# Redesigning a minibinder, side chain by side chain

Our target was the Activator of Hsp90 ATPase homologue 1/2-like C-terminal domain-containing protein from Actinomycetes.

Target sequence: MEGDVVTSFRESVEISAPPHAVWDLITDIRRHTEFAGPKSITKVIEFEGPVAVGSRWIAHEKFGLQKFDAPSEITVVDEVKRLEWISFPPMKEDDRGKGGRVVWGYELIPTAIGTRLEHYMTVLEARKGTAMLKAMYKVLGLPAKQVAGGRTTLENIRRAAERET

Starting binder: MSLIELLQTMSKEQLKELKKAAKDEGYDIDFEDPDEAEDILRDILGEDFEYFKDFMVWLFARFNDDDDD

Folding the sequences together gives this model.
């Protein structure tokens, strides 16, 4: 993984639904806005299939009066086992990979009652200012808020999977 | 959102903690004066300042949930 880790989390939830049902939910990319919940700045995702390595989407995000168009690209599709993608801040395309990005993922593990769904995230930065970014991130309390958001996402997926299965 | 606006969301204790973190990197920045802090960060980061600011603001927007009540 190129760049320095600013922060990361990995959280899990137990779901009473088979792995393929959970997989169908998490690979329905447009529904990611649903799972993130109403407090998420991601309002609309433009995505037209397939769900494959190299597939891309744009997340239309709104924070107060500020709008962001954040691109994402799928990097791993291990059918019914692991989905991973990279989200980029709204920067020039030729500056991506040189600066900041967020790696997101899900892992599915079959269990006796159904599925353990793991959700993970890593914030990466490779430009000058990484130390200051880490400091501000920590001082603003963002690591704890990220964990809480990840847990909310997992609970919303659990509820959807158990309701729809 | 500007960096100045972001710094203005922080408490006095947070700004002091940030000053300590910057000192660990060899920079003496008074974040309680956000205009001066921005000027110094622009000097330190040069061409990377705008990327730092944009990424930090975007991360704050994505992960901060105490804003819109």
């Amino acid at each position: 993984m190129e760049g320095d880790v600013v922060t990361s989390f990995r959280e899990s939830v137990e779901i009473s639904a088979p792995p393929h049902a959970v997989w169908d939910l998490i690979t329905d990319i447009r529904r990611h806005t649903e799972f993130a919940g109403p407090k998420s700045i991601t309002k609309v995702i433009e995505f037209e299939g397939p769900v494959a390595v190299g597939s891309r989407w744009i997340a239309h995000e709104k924070f107060g009066l500020q709008k962001f168009d954040a691109p994402s690209e799928i990097t791993v599709v291990d059918e019914v086992k692991r989905l991973e993608w990279i989200s980029f801040p709204p920067m020039k395309e030729d500056d991506r990979g040189k600066g900041g990005r967020v790696v997101w993922g899900y892992e599915l593990i079959p269990t006796a009652i159904g599925t353990r769904l793991e959700h993970y995230m890593t914030v990466l930065e490779a430009r000058k200012g990484t130390a200051m970014l880490k400091a501000m991130y920590k001082v603003l309390g963002l690591p704890a808020k990220q964990v809480a958001g990840g847990r909310t996402t997992l609970e919303n997926i659990r509820r959807a999977a158990e309701r729809e299965t | 959102m500007s960096l100045i606006e972001l710094l203005q969301t922080m408490s006095k204790e947070q700004l002091k903690e940030l000053k300590k973190a910057a000192k660990d990197e060899g920079y003496d920045i008074d974040f309680e004066d956000p205009d001066e802090a921005e000027d110094i960060l622009r000097d330190i980061l040069g061409e990377d300042f705008e990327y730092f600011k944009d990424f930090m603001v975007w991360l704050f927007a994505r992960f901060n949930d105490d804003d819109d009540d």

All structures were computer models, and all binding effects were predicted from them rather than measured.

## Mutant 1

We began with Asp54→Ser, Asp65→Pro and Asp68→Leu in the starting binder, our first template. Of these aspartates, only Asp65 reached the target, grazing its Lys145. Predicted binding deteriorated versus the template.

Pro65 met target Lys39 and Leu68 met target Phe63, but losses elsewhere, including binder Leu6 against target Met136, may have outweighed them.

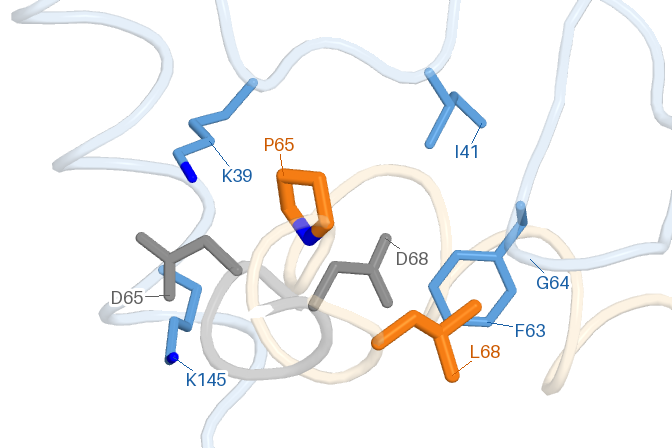
Asp68→Leu and Asp65→Pro near target Lys39, Phe63 and Lys145, with old side chains gray, new ones orange and target residues blue. Throughout, dashed lines are the polar contacts of just the one model drawn; the text goes by what most predictions agree on, which may be fewer bonds.

## Mutant 2

Next, Asp65→Pro and Asp68→Leu came with Phe55→Leu, replacing a fourth-helix ring that spanned target Pro89, Gly100, Arg101, Val123, Glu125 and Leu133. Versus the template, this mutant was predicted to bind worse.

Leucine retained only target Pro89 and Leu133, though we could not separate that loss from the loop changes.

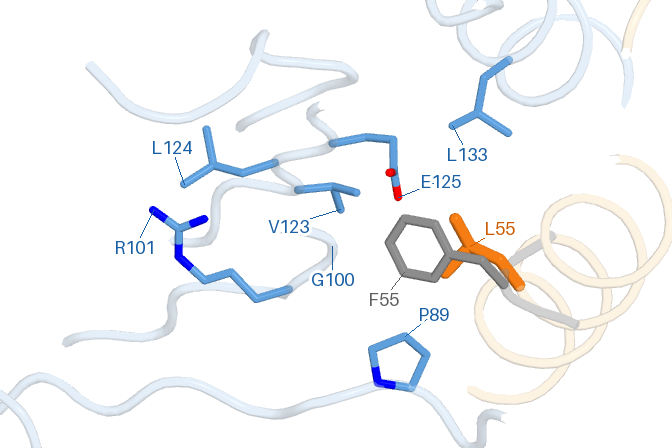
Phe55→Leu among target Pro89, Val123 and Leu133.

## Mutant 3

Here Phe55→Leu joined Leu45→Glu and Asp66→Ala. Leu45 had rested on target Lys128, and Asp66 had paired with target Lys145. Judged against the template, the changes conferred diminished predicted binding.

Glu45 formed a salt bridge with target Arg127, but the Lys128 contact and Lys145 bridge disappeared, a plausible cost.

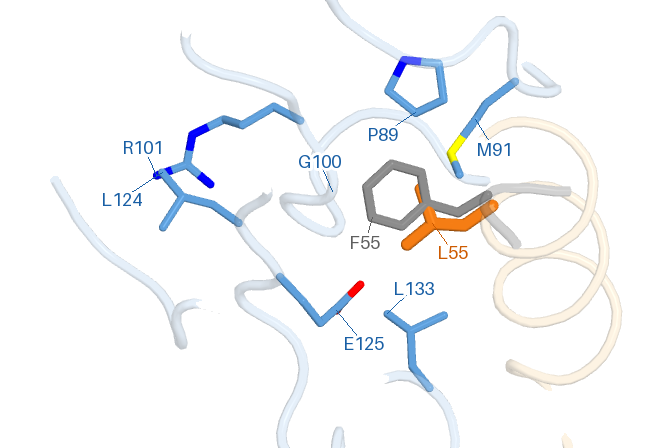
Phe55→Leu beside target Pro89, Met91, Gly100 and Leu133.

## Mutant 4

Then came Glu25→Asp, Trp58→Leu and Asp65→Leu. Glu25 had touched target Ala131; Trp58 had hydrogen-bonded to target Glu61 in a pocket including Phe68, Phe88 and Pro89. The effect on predicted binding was strongly negative.

Leu65 reached target Lys39, Asp25 lost contact, and Leu58 kept only target Phe68. Leucine, smaller and lacking the indole NH, probably left the pocket unsatisfied.

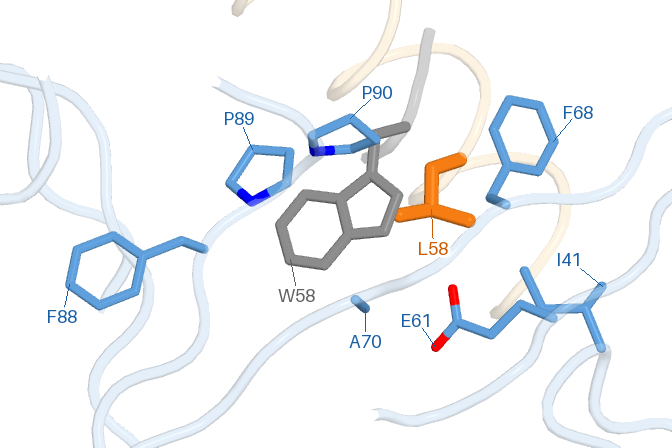
Trp58→Leu among target Glu61, Phe68, Phe88 and Pro89.

## Mutant 5

This mutant carried Leu6→Met, Tyr51→Asn and Val57→Gln. On the target, Leu6 had touched Met136, Tyr51 had lain against Met91 and Arg127, and Val57 had brushed Gln66 and Phe68. With these changes, the modelled complex seemed more loosely bound.

Met6 shifted to target Leu140, while Asn51 only grazed target Met91 and Lys98, probably too short to replace the ring.

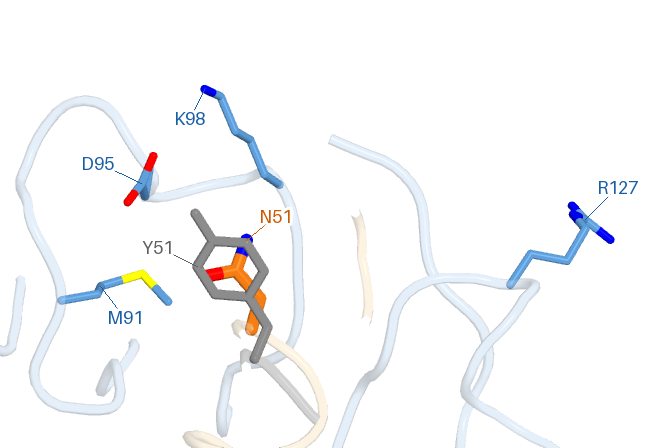
Tyr51→Asn near target Met91, Lys98 and Arg127.

## Mutant 6

Phe55→Leu returned with Glu5→Ile and Leu15→Ala, at positions in the first two helices without lasting target contacts. Predicted binding improved over the template, and this mutant took its place.

Ile5 and Ala15 stayed off the interface. Leu55 touched target Pro89, Gly100 and Glu125, and binder Tyr51 gained target Lys98. These contacts did not clearly explain the improvement, and leucine at 55 had now accompanied both outcomes.

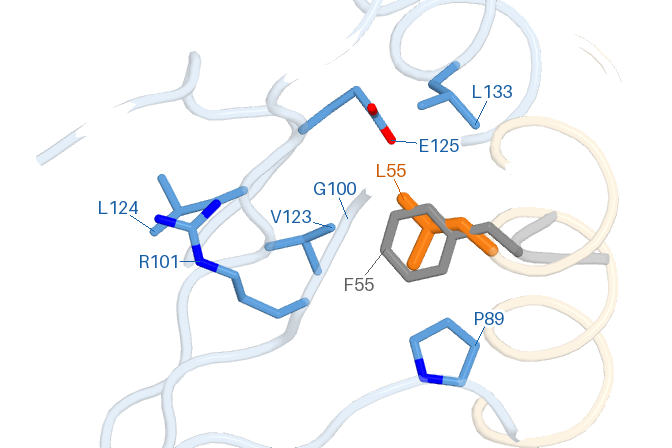
Phe55→Leu beside target Pro89, Gly100 and Glu125.

## Mutant 7

The new template received Glu17→Asp, Phe31→Ala and Asp65→Phe. On the target, Glu17 had touched Val139, Phe31 had touched Met132, and Asp65 had skimmed Lys39 and Lys145. Versus the template, the mutant was predicted to bind far worse.

Phe65 gained target Lys39, Ser40 and Gly149, but Asp17 loosened and Ala31 lost contact. Removing the ring at 31 may also have weakened the binder's core.

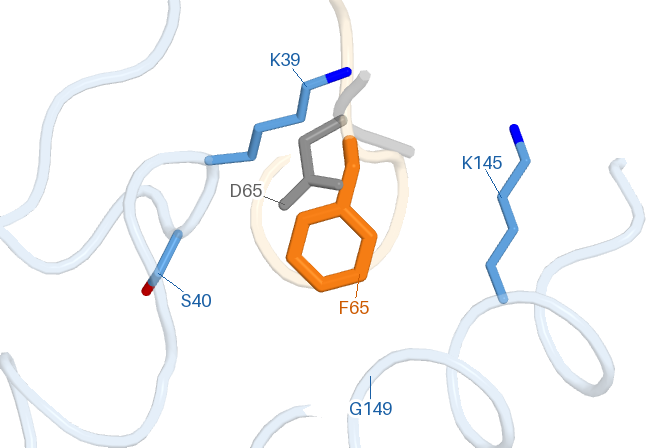
Asp65→Phe near target Lys39, Ser40 and Gly149.

## Mutant 8

Next were Ala22→Arg, Phe52→Ile and Leu59→Met. Ala22 had grazed target Met132, Phe52 had covered target Gly129, Met132, Leu133 and Met136, and Leu59 had met target Val123 and Tyr137. Judged against the template, they conferred greatly diminished predicted binding.

Arg22 and Met59 added contacts, but Ile52 kept only target Gly129, suggesting that a short, branched side chain could not cover the hydrophobic helix.

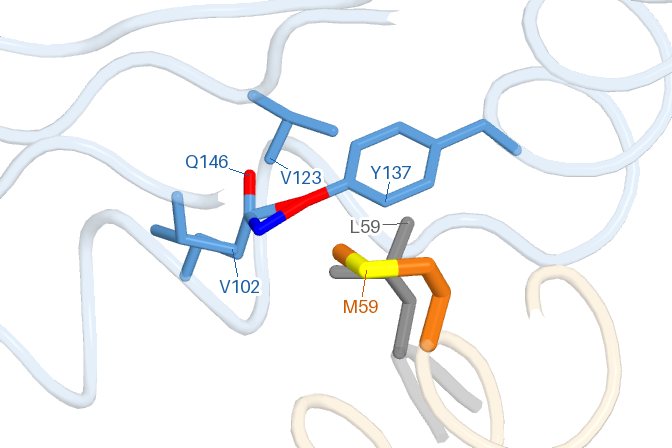
Leu59→Met beside target Val102, Val123 and Tyr137.

## Mutant 9

Glu25→Asp now accompanied Phe60→His and Phe63→His. Binder Phe60 had touched target Phe63 and Leu140; the binder's own Phe63 had nestled against target Trp104, Met121, Tyr137 and Gln146. The computed effect on binding was sharply negative.

His60 made only glancing contacts, and His63 hydrogen-bonded to target Gln146 but lost its hydrophobic partners. Histidine was probably too polar for these sites.

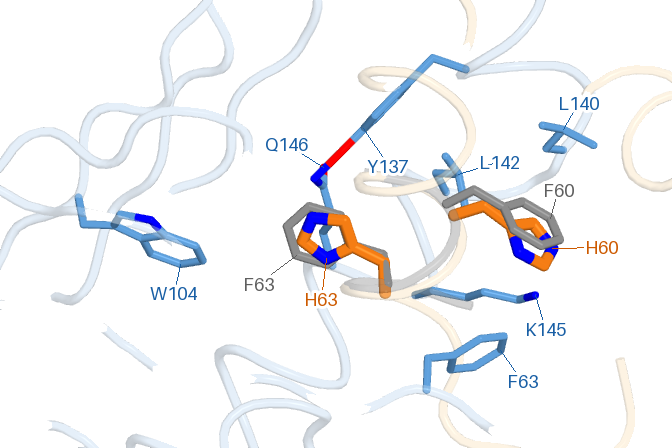
Phe63→His and Phe60→His among target Trp104, Leu140 and Gln146.

## Mutant 10

Here we had Met1→Ile, Asp48→Trp and Phe52→Tyr. Met1 had touched target Phe63 and Gln66, Asp48 had held target Arg127 by a salt bridge and the Lys128 backbone by a hydrogen bond, and Phe52 had covered the hydrophobic helix. The modelled complex seemed much more loosely bound.

Trp48 moved to target Lys98 and Gly99, while Tyr52 hydrogen-bonded to target Glu125 and left both methionines. Two anchors had apparently slipped together.

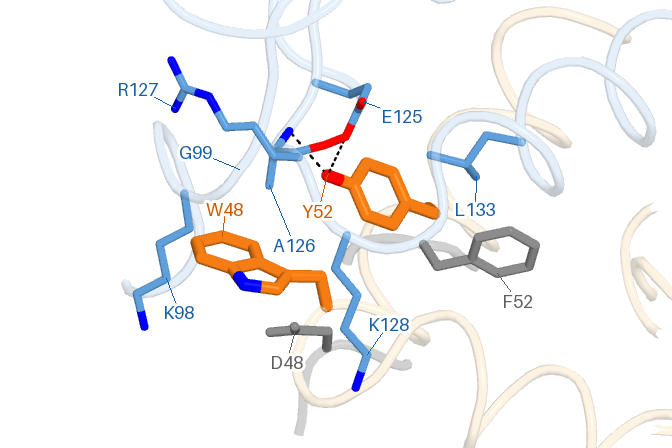
Phe52→Tyr and Asp48→Trp near target Lys98, Glu125 and Arg127.

## Mutant 11

Leu6→Val, Tyr51→Phe and Trp58→Asp followed. Leu6 had touched target Leu140, Tyr51 had touched target Lys98, Gly99 and Arg127, and Trp58 had filled its pocket. Predicted binding deteriorated severely versus the template.

The binder docked differently, with Phe51 on target Pro90 and Asp58 hydrogen-bonded to the backbone of target Leu65. A carboxylate presumably did not suit a greasy pocket beside target Glu61.

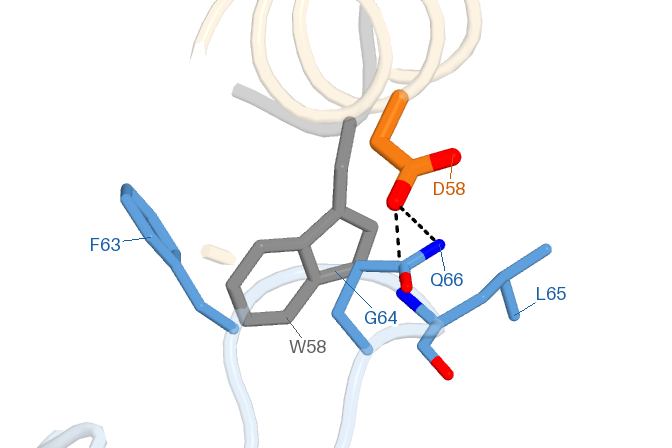
Trp58→Asp near target Leu65 and Gln66, with the old binder laid onto the new pose.

## Mutant 12

This mutant combined Leu41→Met, Leu45→Gln and Tyr51→Asn. In the third helix, Leu41 had brushed target Met132 and Leu45 had leaned on target Lys128; Tyr51 had spanned two target loops. Versus the template, it was expected to bind much worse.

Met41 and Gln45 made faint contacts, and Asn51 kept only target Arg127, again suggesting insufficient reach.

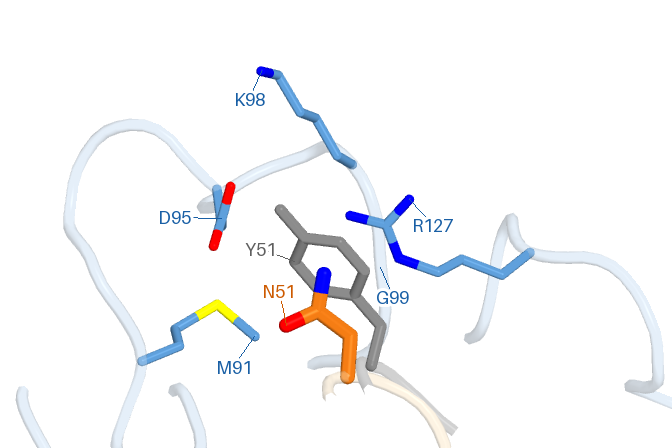
Tyr51→Asn beside target Lys98, Gly99 and Arg127.

## Mutant 13

Glu25→Lys, Phe52→Leu and Phe60→Ala altered residues facing the target helix at Ala131, Met132 and Leu140, respectively. Judged against the template, they conferred far weaker predicted binding.

Lys25 lost contact, Ala60 scarcely reached, and Leu52 touched target Glu125 and Leu133 but neither methionine. Lost hydrophobic coverage was the likely cause.

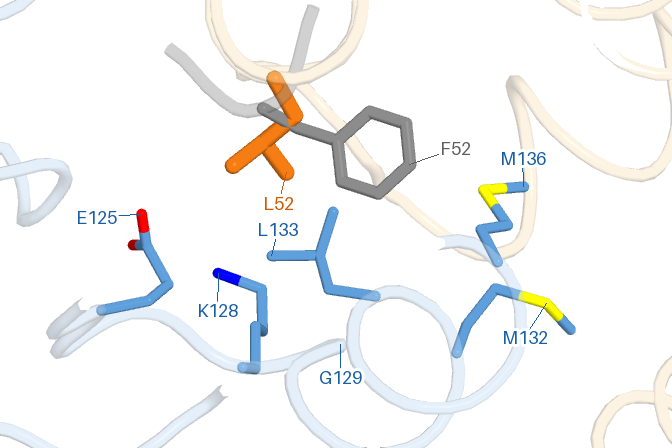
Phe52→Leu among target Glu125, Met132, Leu133 and Met136.

## Mutant 14

Then came Leu41→Tyr, Tyr51→Leu and Met56→Phe. Leu41 had skimmed target Met132, Tyr51 had spanned the loops, and Met56 had touched target Leu133, Met136 and Tyr137. The effect on predicted binding was strongly negative.

Tyr41 engaged target Met132 and Met136, but Leu51 lost target Arg127 and Phe56 traded target Tyr137 for Leu140. The added rings may have crowded the interface.

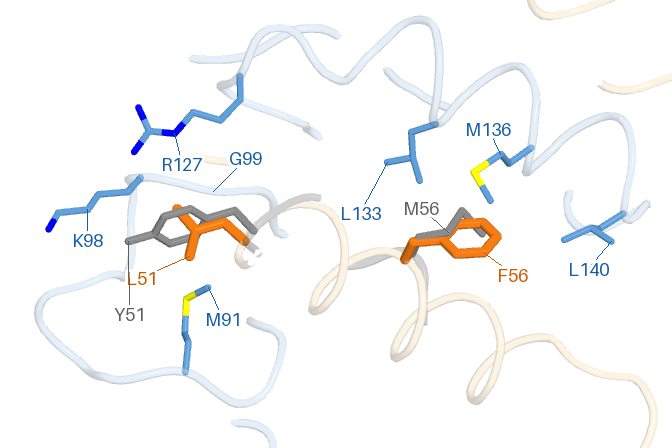
Tyr51→Leu and Met56→Phe near target Lys98, Arg127, Met136 and Leu140.

## Mutant 15

Next we had Leu7→Phe, Phe63→Lys and Asp68→Trp. Leu7 had grazed target Met136, binder Phe63 had sat against target Trp104, and Asp68 had lacked a partner. The modelled complex seemed far more loosely bound.

Trp68 found target Phe63, but Lys63 made only a backbone hydrogen bond to target Lys145. Its charge probably kept it out of the hydrophobic site.

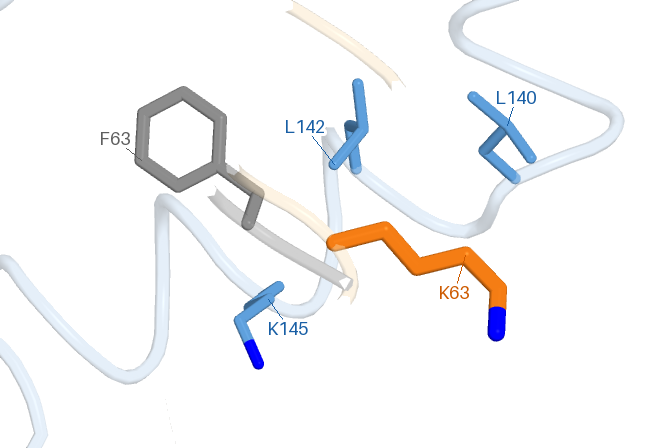
Phe63→Lys near target Leu142 and Lys145, with the old binder laid onto the new pose.

## Mutant 16

Phe52→Tyr reappeared with Ala21→Ser and Asp66→Ser. Phe52 had covered the hydrophobic helix, Ala21 had brushed target Ala135, and Asp66 had no lasting partner in this template. Predicted binding deteriorated steeply versus the template.

Ser66 gained target Lys39 and Ile41. Tyr52 hydrogen-bonded to target Glu125 and nearby backbone, its hydroxyl apparently drawing the ring off the methionines again.

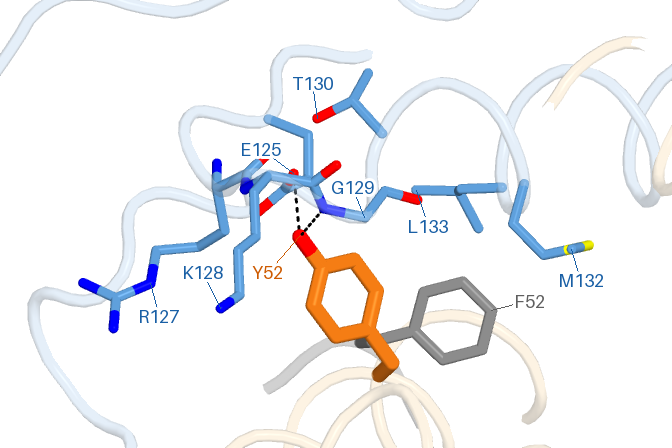
Phe52→Tyr among target Glu125, Arg127, Gly129 and Met132.

## Mutant 17

Glu25→Gln came with Asp54→Ser and Asp68→Leu. Glu25 had touched target Ala131, Asp54 had grazed target Pro89, and Asp68 had been unengaged. Versus the template, the mutant was predicted to bind better, and its changes were kept.

Gln25 and Ser54 hydrogen-bonded to the target backbone at Ala131 and Pro90, respectively, and Leu68 met target Phe63. Replacing carboxylates with hydrogen-bond donors plausibly helped, although Ser54 and Leu68 had also appeared in the weaker first mutant.

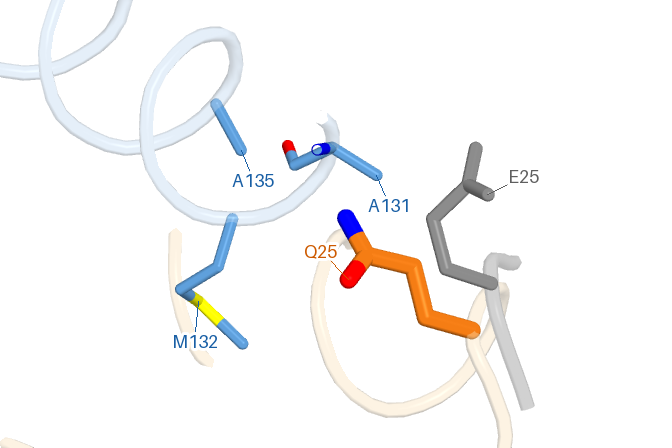
Glu25→Gln beside target Ala131, Met132 and Ala135.

## What the predictions favored

Mutant 17 was the best design, with far better predicted binding than the start. It carried Glu5→Ile, Leu15→Ala, Glu25→Gln, Asp54→Ser, Phe55→Leu and Asp68→Leu.

Final binder: MSLIILLQTMSKEQAKELKKAAKDQGYDIDFEDPDEAEDILRDILGEDFEYFKSLMVWLFARFNDDDLD

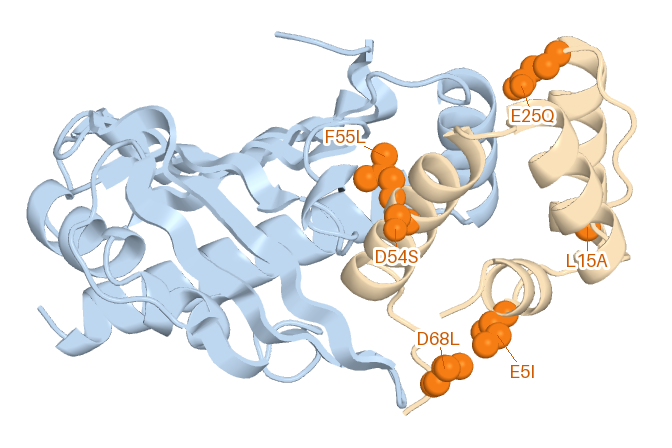
The final complex, with the target pale blue, the binder pale orange and changed side chains as orange spheres.

Because changes came in threes, each lesson remained an inference. The predictions favored an interface carried by the binder's fourth helix: Trp58 in the pocket beside target Glu61, Phe52 over target Met132 and Met136, Phe60 on target Leu140, and Phe63 against target Trp104. Around these, they favored a binder with acidic Asp48, long, aromatic Tyr51, flexible Met56 and neutral hydrogen-bond donors at 25 and 54, while tolerating leucine at 55.

They disfavored shrinking the aromatic anchors or making them polar or charged, even when that brought new hydrogen bonds.